# Supplementary Note: Sequential single-residue variants of a nanobody against a bacterial receiver domain

## Starting design and binding site

The target was a response regulator receiver domain-containing protein from Sphingomonadales. Receiver domains are the signal-accepting modules of bacterial two-component systems. The binder was a nanobody of 115 residues. Both chains are numbered sequentially from their first residue, so the nanobody positions do not follow an antibody numbering scheme.

Target sequence: MQTFLILEDEPLIAMDLKMAFEDAGYAAVTTIDNSEAISCIEQSNIEGAILDVSLGGGETCRKTADCLSERKIPFILHTGDLDRVGESLRAIDAPVIAKPRPADDVIAALLTLLGSTKPPVETH

Starting nanobody sequence: QVQLVESGGGLVQAGGSLRLSCAASGFTSSIGASAWYRQAPGKEREWVAAIQSKSDYIKYADSVKGRFTISRDNAKNTVYLQMNSLKPEDTAVYYCYVLALDPYWGQGTQVTVSA

The modelled site on the target was largely apolar, built around P74, P95, V96, A109, L113 and L114, with charged residues K72 and D93 at its edge. In the starting design, CDR1 contributed A33, which lay against target P95 and L113. CDR2 supplied most of the polar contacts: Q52 hydrogen-bonded to the backbone of target F75, Y57 to that of L113 and K59 to that of L114, while K54, S55 and D56 sat against target D93, S69 and K72. In CDR3, Y97 met T112, L99 met P95 and A109, and L101 met L82 and V96. The framework residues Y37 and W47 covered the region around target T112 and G115.

All structures and outcomes described here were computed, and none has been checked by experiment. Each variant was compared with the template, meaning the best design up to that point.

## 1. G32E

The first replacement was G32E, in CDR1. In the template, G32 made only marginal contact with target A94 and P95. G32E, applied to this binder, was predicted to yield a much looser binder of the target, and the starting design remained the template. The model did not place the variant reliably, so no new contacts can be described. A likely reason is that glycine's lack of a side chain suited this close approach, and glutamate added bulk.

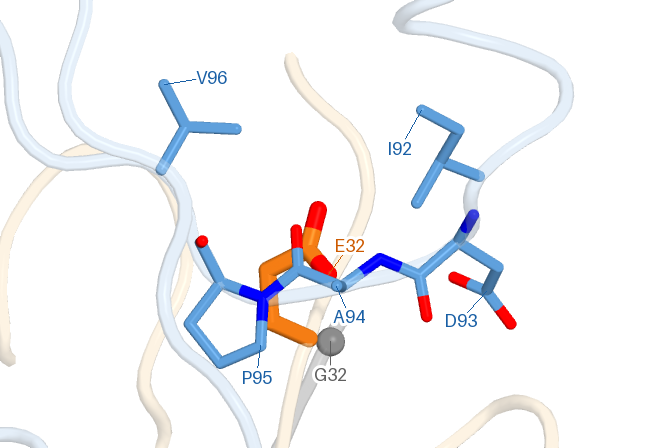
Close-up of G32E laid onto the template's pose, with the old side chain in gray, the new one in orange and target residues I92, D93, A94, P95 and V96 in blue. Each close-up shows one of several predicted models, with close polar atoms joined by dashes; the text counts only contacts that most of the models share.

## 2. S55G

The next replacement, S55G, was in CDR2, where the S55 side chain rested against target S69. Swapping in S55G was predicted to leave the binder much weaker, and the template was unchanged. No dependable arrangement at the interface was obtained. Glycine has no side chain with which to replace the serine contact, and its added backbone flexibility may also have counted against it.

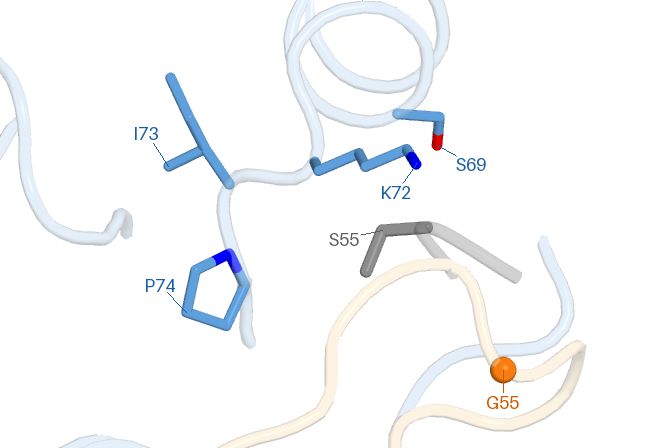
Close-up of S55G laid onto the template's pose, with target residues S69, K72, I73 and P74.

## 3. Y57K

Y57K was also in CDR2. Y57 lay against target P74, L113 and L114, and its side chain hydrogen-bonded to the backbone of L113. Predicted binding to the target under Y57K was severely impaired, so the template stood. The variant's placement was too uncertain to assign contacts. The probable cause was the exchange of an aromatic ring for a flexible, charged chain beside a proline and two leucines.

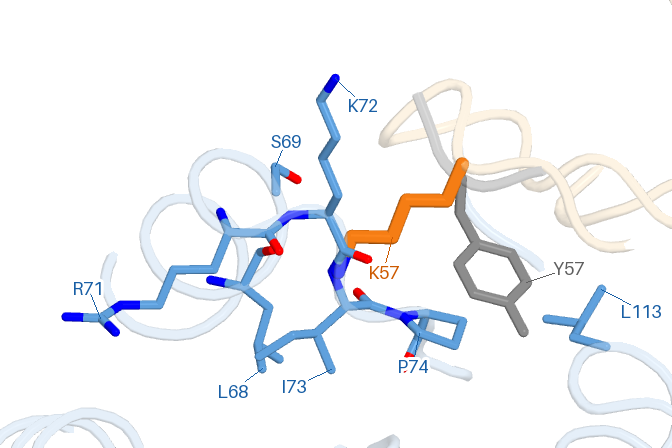
Close-up of Y57K laid onto the template's pose, with target residues L68, S69, R71, K72, I73, P74 and L113.

## 4. L99V

L99V was in CDR3, where L99 touched target P95 and A109. L99V, applied to this binder, was predicted to yield a much tighter binder of the target, and it became the new template. V99 kept both contacts and added one with target L113. Elsewhere, binder R45 reached P119 and W47 reached L114, while L101 lost its contact with V96. The shorter valine may have fitted this apolar pocket better than leucine while remaining hydrophobic.

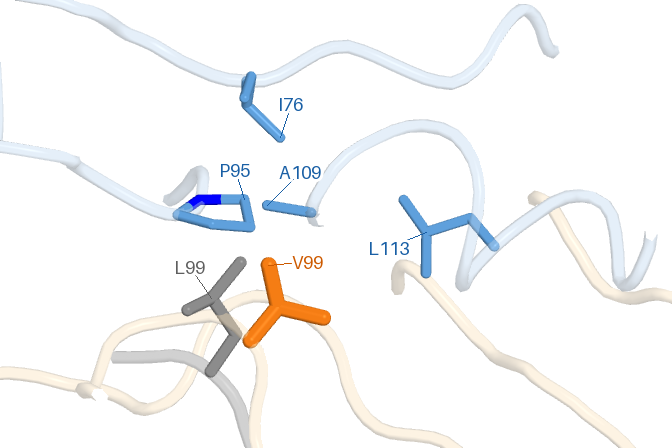
Close-up of L99V, with target residues I76, P95, A109 and L113.

## 5. S55E

S55E returned to CDR2 in the new template, where S55 still lay against target S69. Swapping in S55E was predicted to leave the binder much weaker, and the L99V design was retained. The model gave no trustworthy position for the glutamate. Target K72 is nearby, yet any attraction between the opposite charges evidently did not compensate; the greater size of glutamate is a plausible reason.

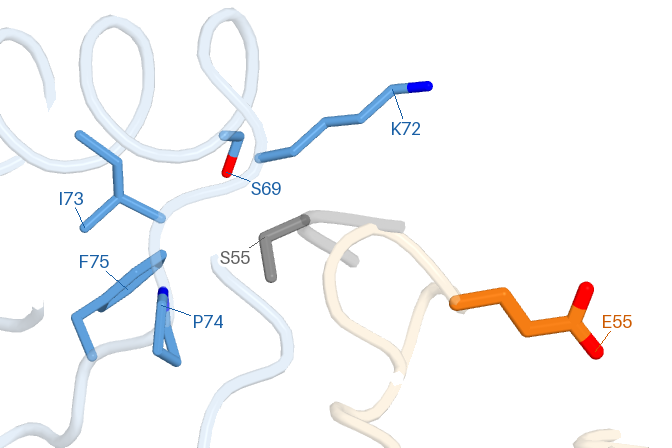
Close-up of S55E laid onto the template's pose, with target residues S69, K72, I73, P74 and F75.

## 6. G32F

G32F placed an aromatic residue in CDR1, where G32 grazed target D93, A94 and P95. Predicted binding to the target under G32F was severely impaired, and the template did not change. Again the complex could not be modelled with confidence. Phenylalanine carries no charge, so the result, taken with that of G32E, suggests that bulk itself was poorly tolerated here.

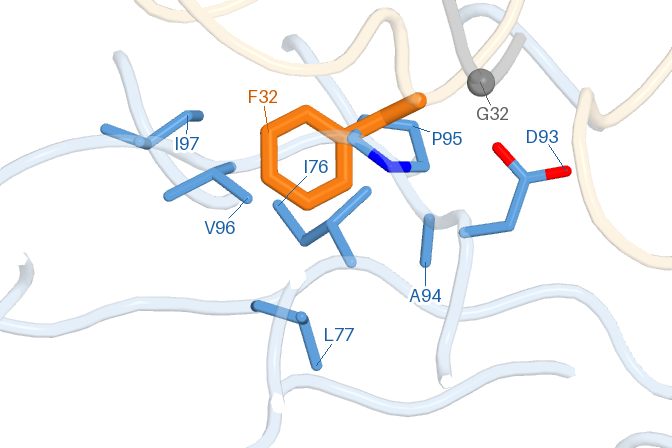
Close-up of G32F laid onto the template's pose, with target residues I76, L77, D93, A94, P95, V96 and I97.

## 7. K54D

K54D reversed a charge in CDR2. K54 lay against target I92 and D93. K54D, applied to this binder, was predicted to yield a much looser binder of the target, and the template was kept. No reliable contacts were available for D54. The simplest inference is electrostatic: lysine complements the acidic D93, whereas aspartate would be repelled by it.

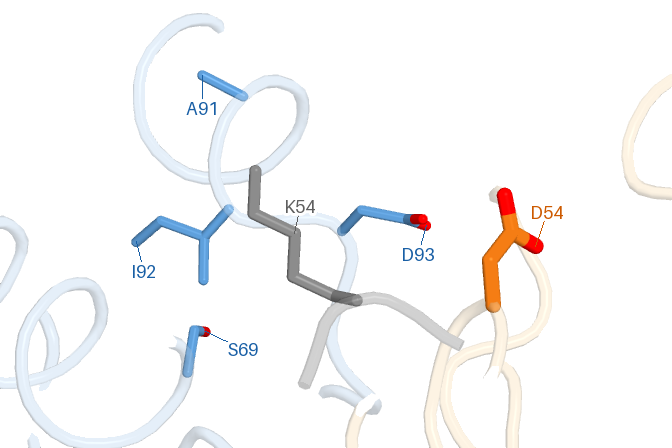
Close-up of K54D laid onto the template's pose, with target residues S69, A91, I92 and D93.

## 8. Y57F

Y57F removed only the hydroxyl group from the CDR2 tyrosine. In the template, Y57 lay against target P74 and L113 and hydrogen-bonded to the backbone of L113. Swapping in Y57F was predicted to leave the binder stronger, and the replacement was carried forward. F57 kept P74 and now met L114, while its contacts with L113 were lost; binder K54 also gained a contact with F75. The purely hydrophobic ring probably suited these apolar neighbours, at an acceptable cost of one hydrogen bond.

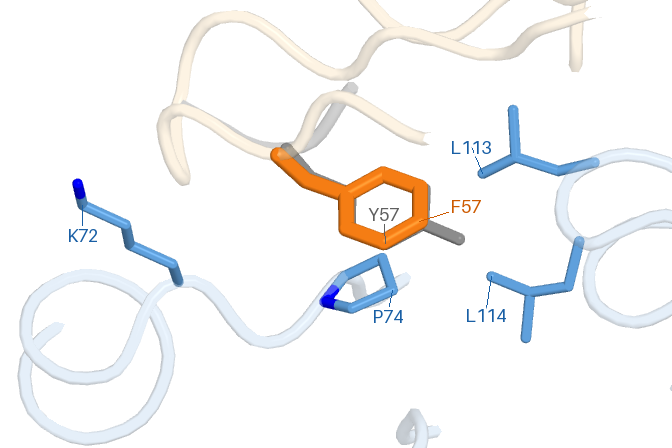
Close-up of Y57F, with target residues K72, P74, L113 and L114.

## 9. S55Q

S55Q put a longer, uncharged polar side chain in CDR2. S55 was in contact with target K72 in this template. Predicted binding to the target under S55Q was severely impaired, and the Y57F design remained the template. The glutamine could not be placed with any certainty. Because S55E had the same outcome, length is a more likely common cause than charge.

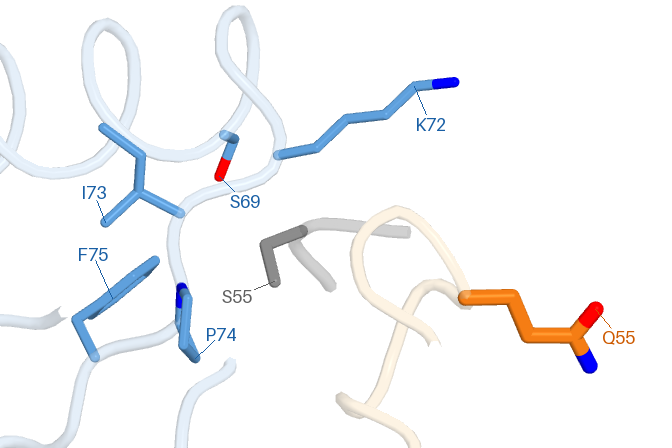
Close-up of S55Q laid onto the template's pose, with target residues S69, K72, I73, P74 and F75.

## 10. S30K

S30K was in CDR1, where S30 hydrogen-bonded to target D93. S30K, applied to this binder, was predicted to yield a tighter binder of the target, and it was added to the template. K30 itself had only slight contact with D93. Elsewhere, binder Q52 gained a contact with P95, and A100 and D102 formed backbone-to-backbone hydrogen bonds with V96, while V99 lost L113. Attraction between lysine and the acidic D93 may have helped, although the modelled contact was too slight to establish this.

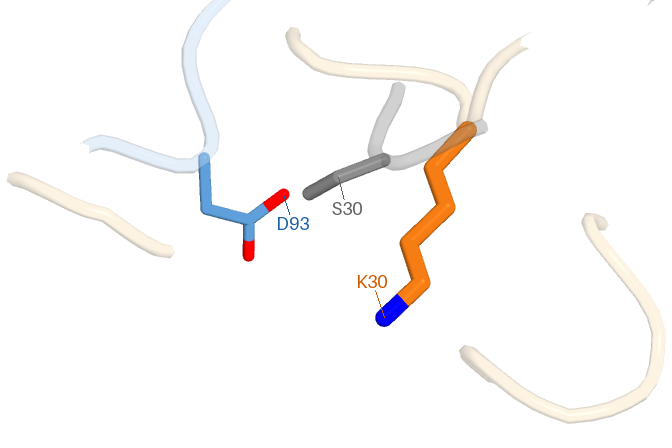
Close-up of S30K, with target residue D93.

## 11. G32A

G32A added a single methyl group in CDR1, where G32 lay at the margin of target A94 and P95. Swapping in G32A was predicted to leave the binder weaker, and the template was unchanged. A32 made firmer contact with both A94 and P95, but binder D102 lost its hydrogen bonds to the backbone of V96 and A98. Even this small increase in size may have disturbed the fit of the neighbouring CDR3.

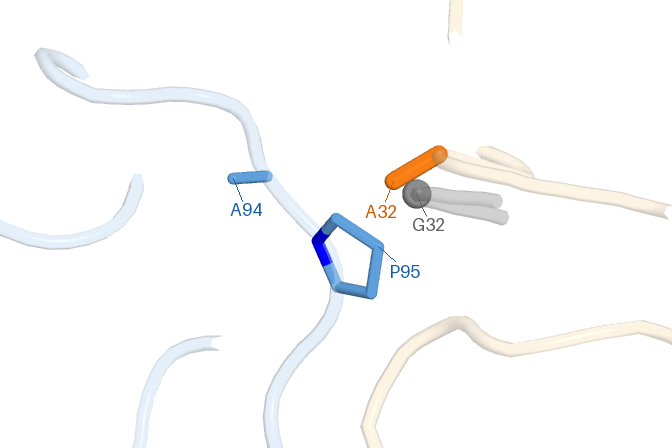
Close-up of G32A, with target residues A94 and P95.

## 12. S34M

S34M was in CDR1, where S34 made only glancing contact with target L113. Predicted binding to the target under S34M was severely impaired, and the template was retained. M34 had no lasting contact with the target. Binder A35 lost L113, Y37 lost its hydrogen bond to the backbone of T112, and the hydrogen bond from W47 moved from the backbone of L113 to that of T112. F57 gained L113, and K59 gained a hydrogen bond to the backbone of L114. The larger methionine probably displaced its neighbours.

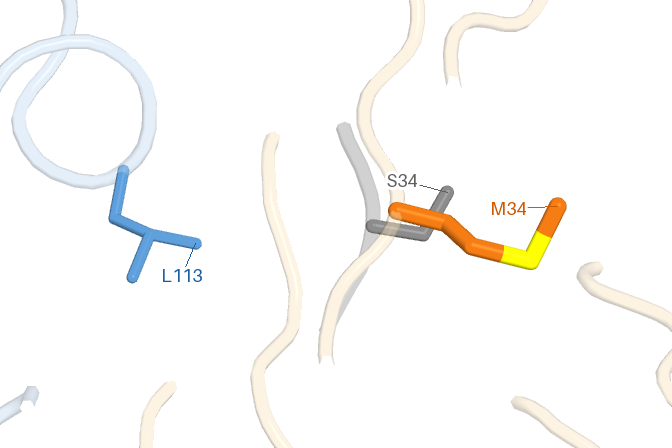
Close-up of S34M, with target residue L113.

## 13. S34G

S34G tested the opposite change in size at the same CDR1 position, with S34 again just reaching target L113. S34G, applied to this binder, was predicted to yield a much looser binder of the target, and the template stood. The whole nanobody shifted on the target, and G34 made no lasting contact. A35 and W47 lost their contacts with L113, while Y37 exchanged its hydrogen bond to the T112 backbone for another to T112 and new contacts with P119 and P120. Loss of the side chain, with greater flexibility, may have loosened this part of the binder.

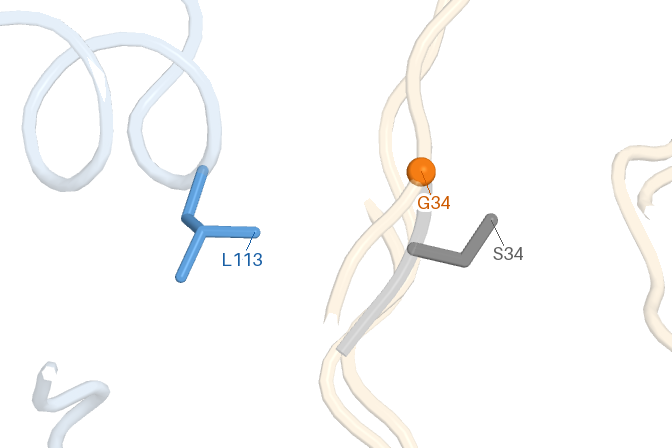
Close-up of S34G, with target residue L113.

## 14. Y97L

Y97L was in CDR3. Y97 lay against target T112 and L113, and its side chain hydrogen-bonded to the backbone of A109. Swapping in Y97L was predicted to leave the binder much weaker, and the template did not change. L97 kept only T112. Contacts were also lost between binder A35 and L113, Q52 and P95, and D102 and the V96 backbone. Leucine has neither the hydroxyl nor the aromatic ring of tyrosine, which probably accounts for much of the loss.

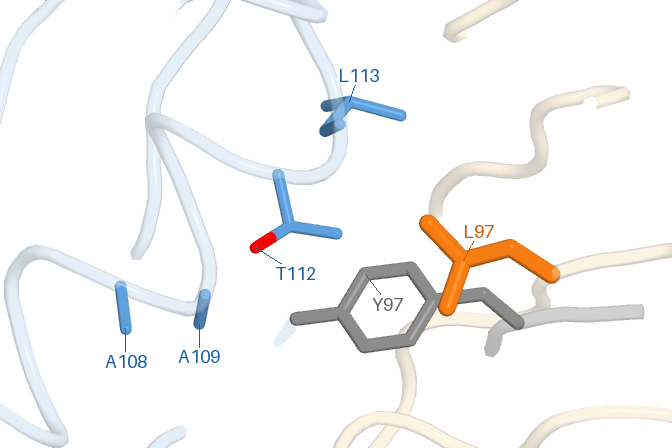
Close-up of Y97L, with target residues A108, A109, T112 and L113.

## 15. V99L

V99L restored the original CDR3 residue in the current template, where V99 touched target P95. Predicted binding to the target under V99L was severely impaired, and valine was kept. L99 made more contacts than valine, meeting I76, P95 and A109, and binder Y37 and R45 both gained P119. A35 lost L113, however, S55 lost S69, and the backbone hydrogen bond to V96 passed from A100 to L101. The local contacts alone do not explain the result; the longer leucine may have forced these wider adjustments.

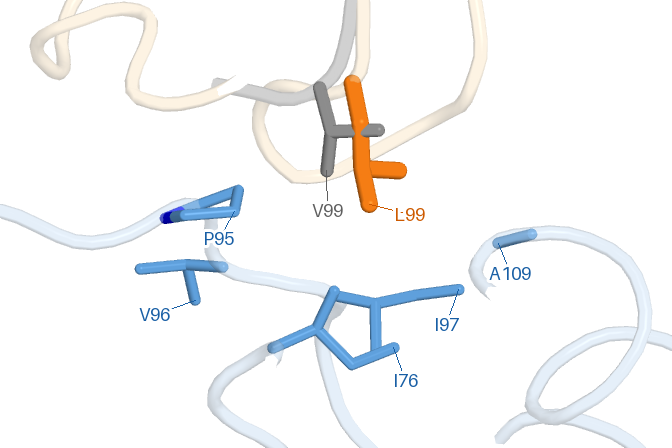
Close-up of V99L, with target residues I76, P95, V96, I97 and A109.

## 16. D56Y

D56Y was in CDR2, where D56 lay against target K72. D56Y, applied to this binder, was predicted to yield a much looser binder of the target, and the template was unchanged. No credible placement of the tyrosine was obtained. The likely reason is the loss of a negative charge facing the positively charged K72, perhaps together with the added bulk.

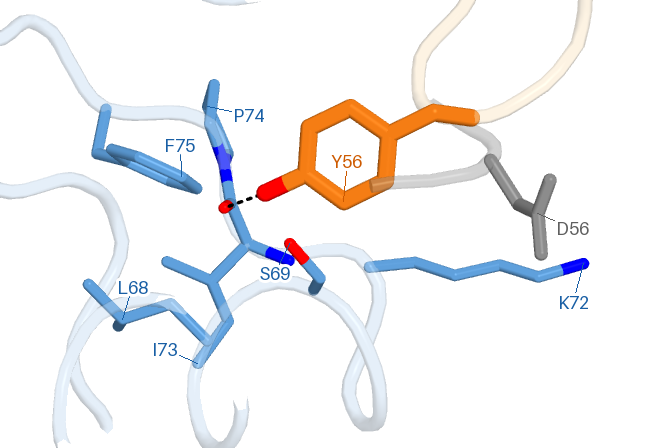
Close-up of D56Y laid onto the template's pose, with target residues L68, S69, K72, I73, P74 and F75.

## Final design and what the target favors

The best design carried L99V, Y57F and S30K, and was predicted to bind much more strongly than the starting nanobody.

Final nanobody sequence: QVQLVESGGGLVQAGGSLRLSCAASGFTSKIGASAWYRQAPGKEREWVAAIQSKSDFIKYADSVKGRFTISRDNAKNTVYLQMNSLKPEDTAVYYCYVVALDPYWGQGTQVTVSA

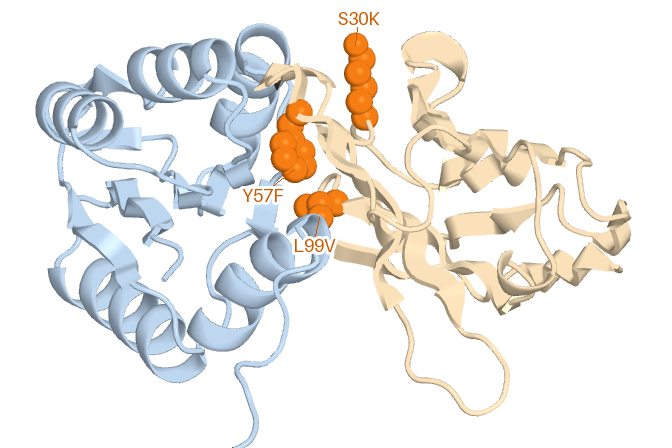
The whole final complex, with the target in pale blue, the binder in pale orange and the side chains that differ from the start shown as orange spheres.

The predictions favor a hydrophobic centre with matched charges at its edge. At position 57, an aromatic ring against target P74 and L114 was preferred: phenylalanine surpassed tyrosine, and lysine failed. At position 99, valine beside P95 was favored over leucine in both directions of the exchange. Y97 appeared to need its ring, its hydroxyl or both, since leucine replaced neither.

Around this centre, charge seemed to matter. The predictions favor lysine at positions 30 and 54, near the acidic D93, and aspartate at position 56, facing K72. The case for K30 is less certain, because its modelled contact was slight.

Other positions appeared to be limited by space. G32 tolerated no added side chain, with alanine less harmful than glutamate or phenylalanine. S34 was preferred over both a larger and a smaller residue, as was S55, where neither glycine nor longer polar side chains were accepted.

A33, A50, Q52 and W47 also contributed contacts in the final model, as did the backbone hydrogen bonds from A100 and D102 to target V96, but none of these residues was varied. The predictions therefore favor preserving them, and avoiding bulk at positions 32 and 55, acidic residues facing D93 and the loss of aromatic side chains at positions 57 and 97.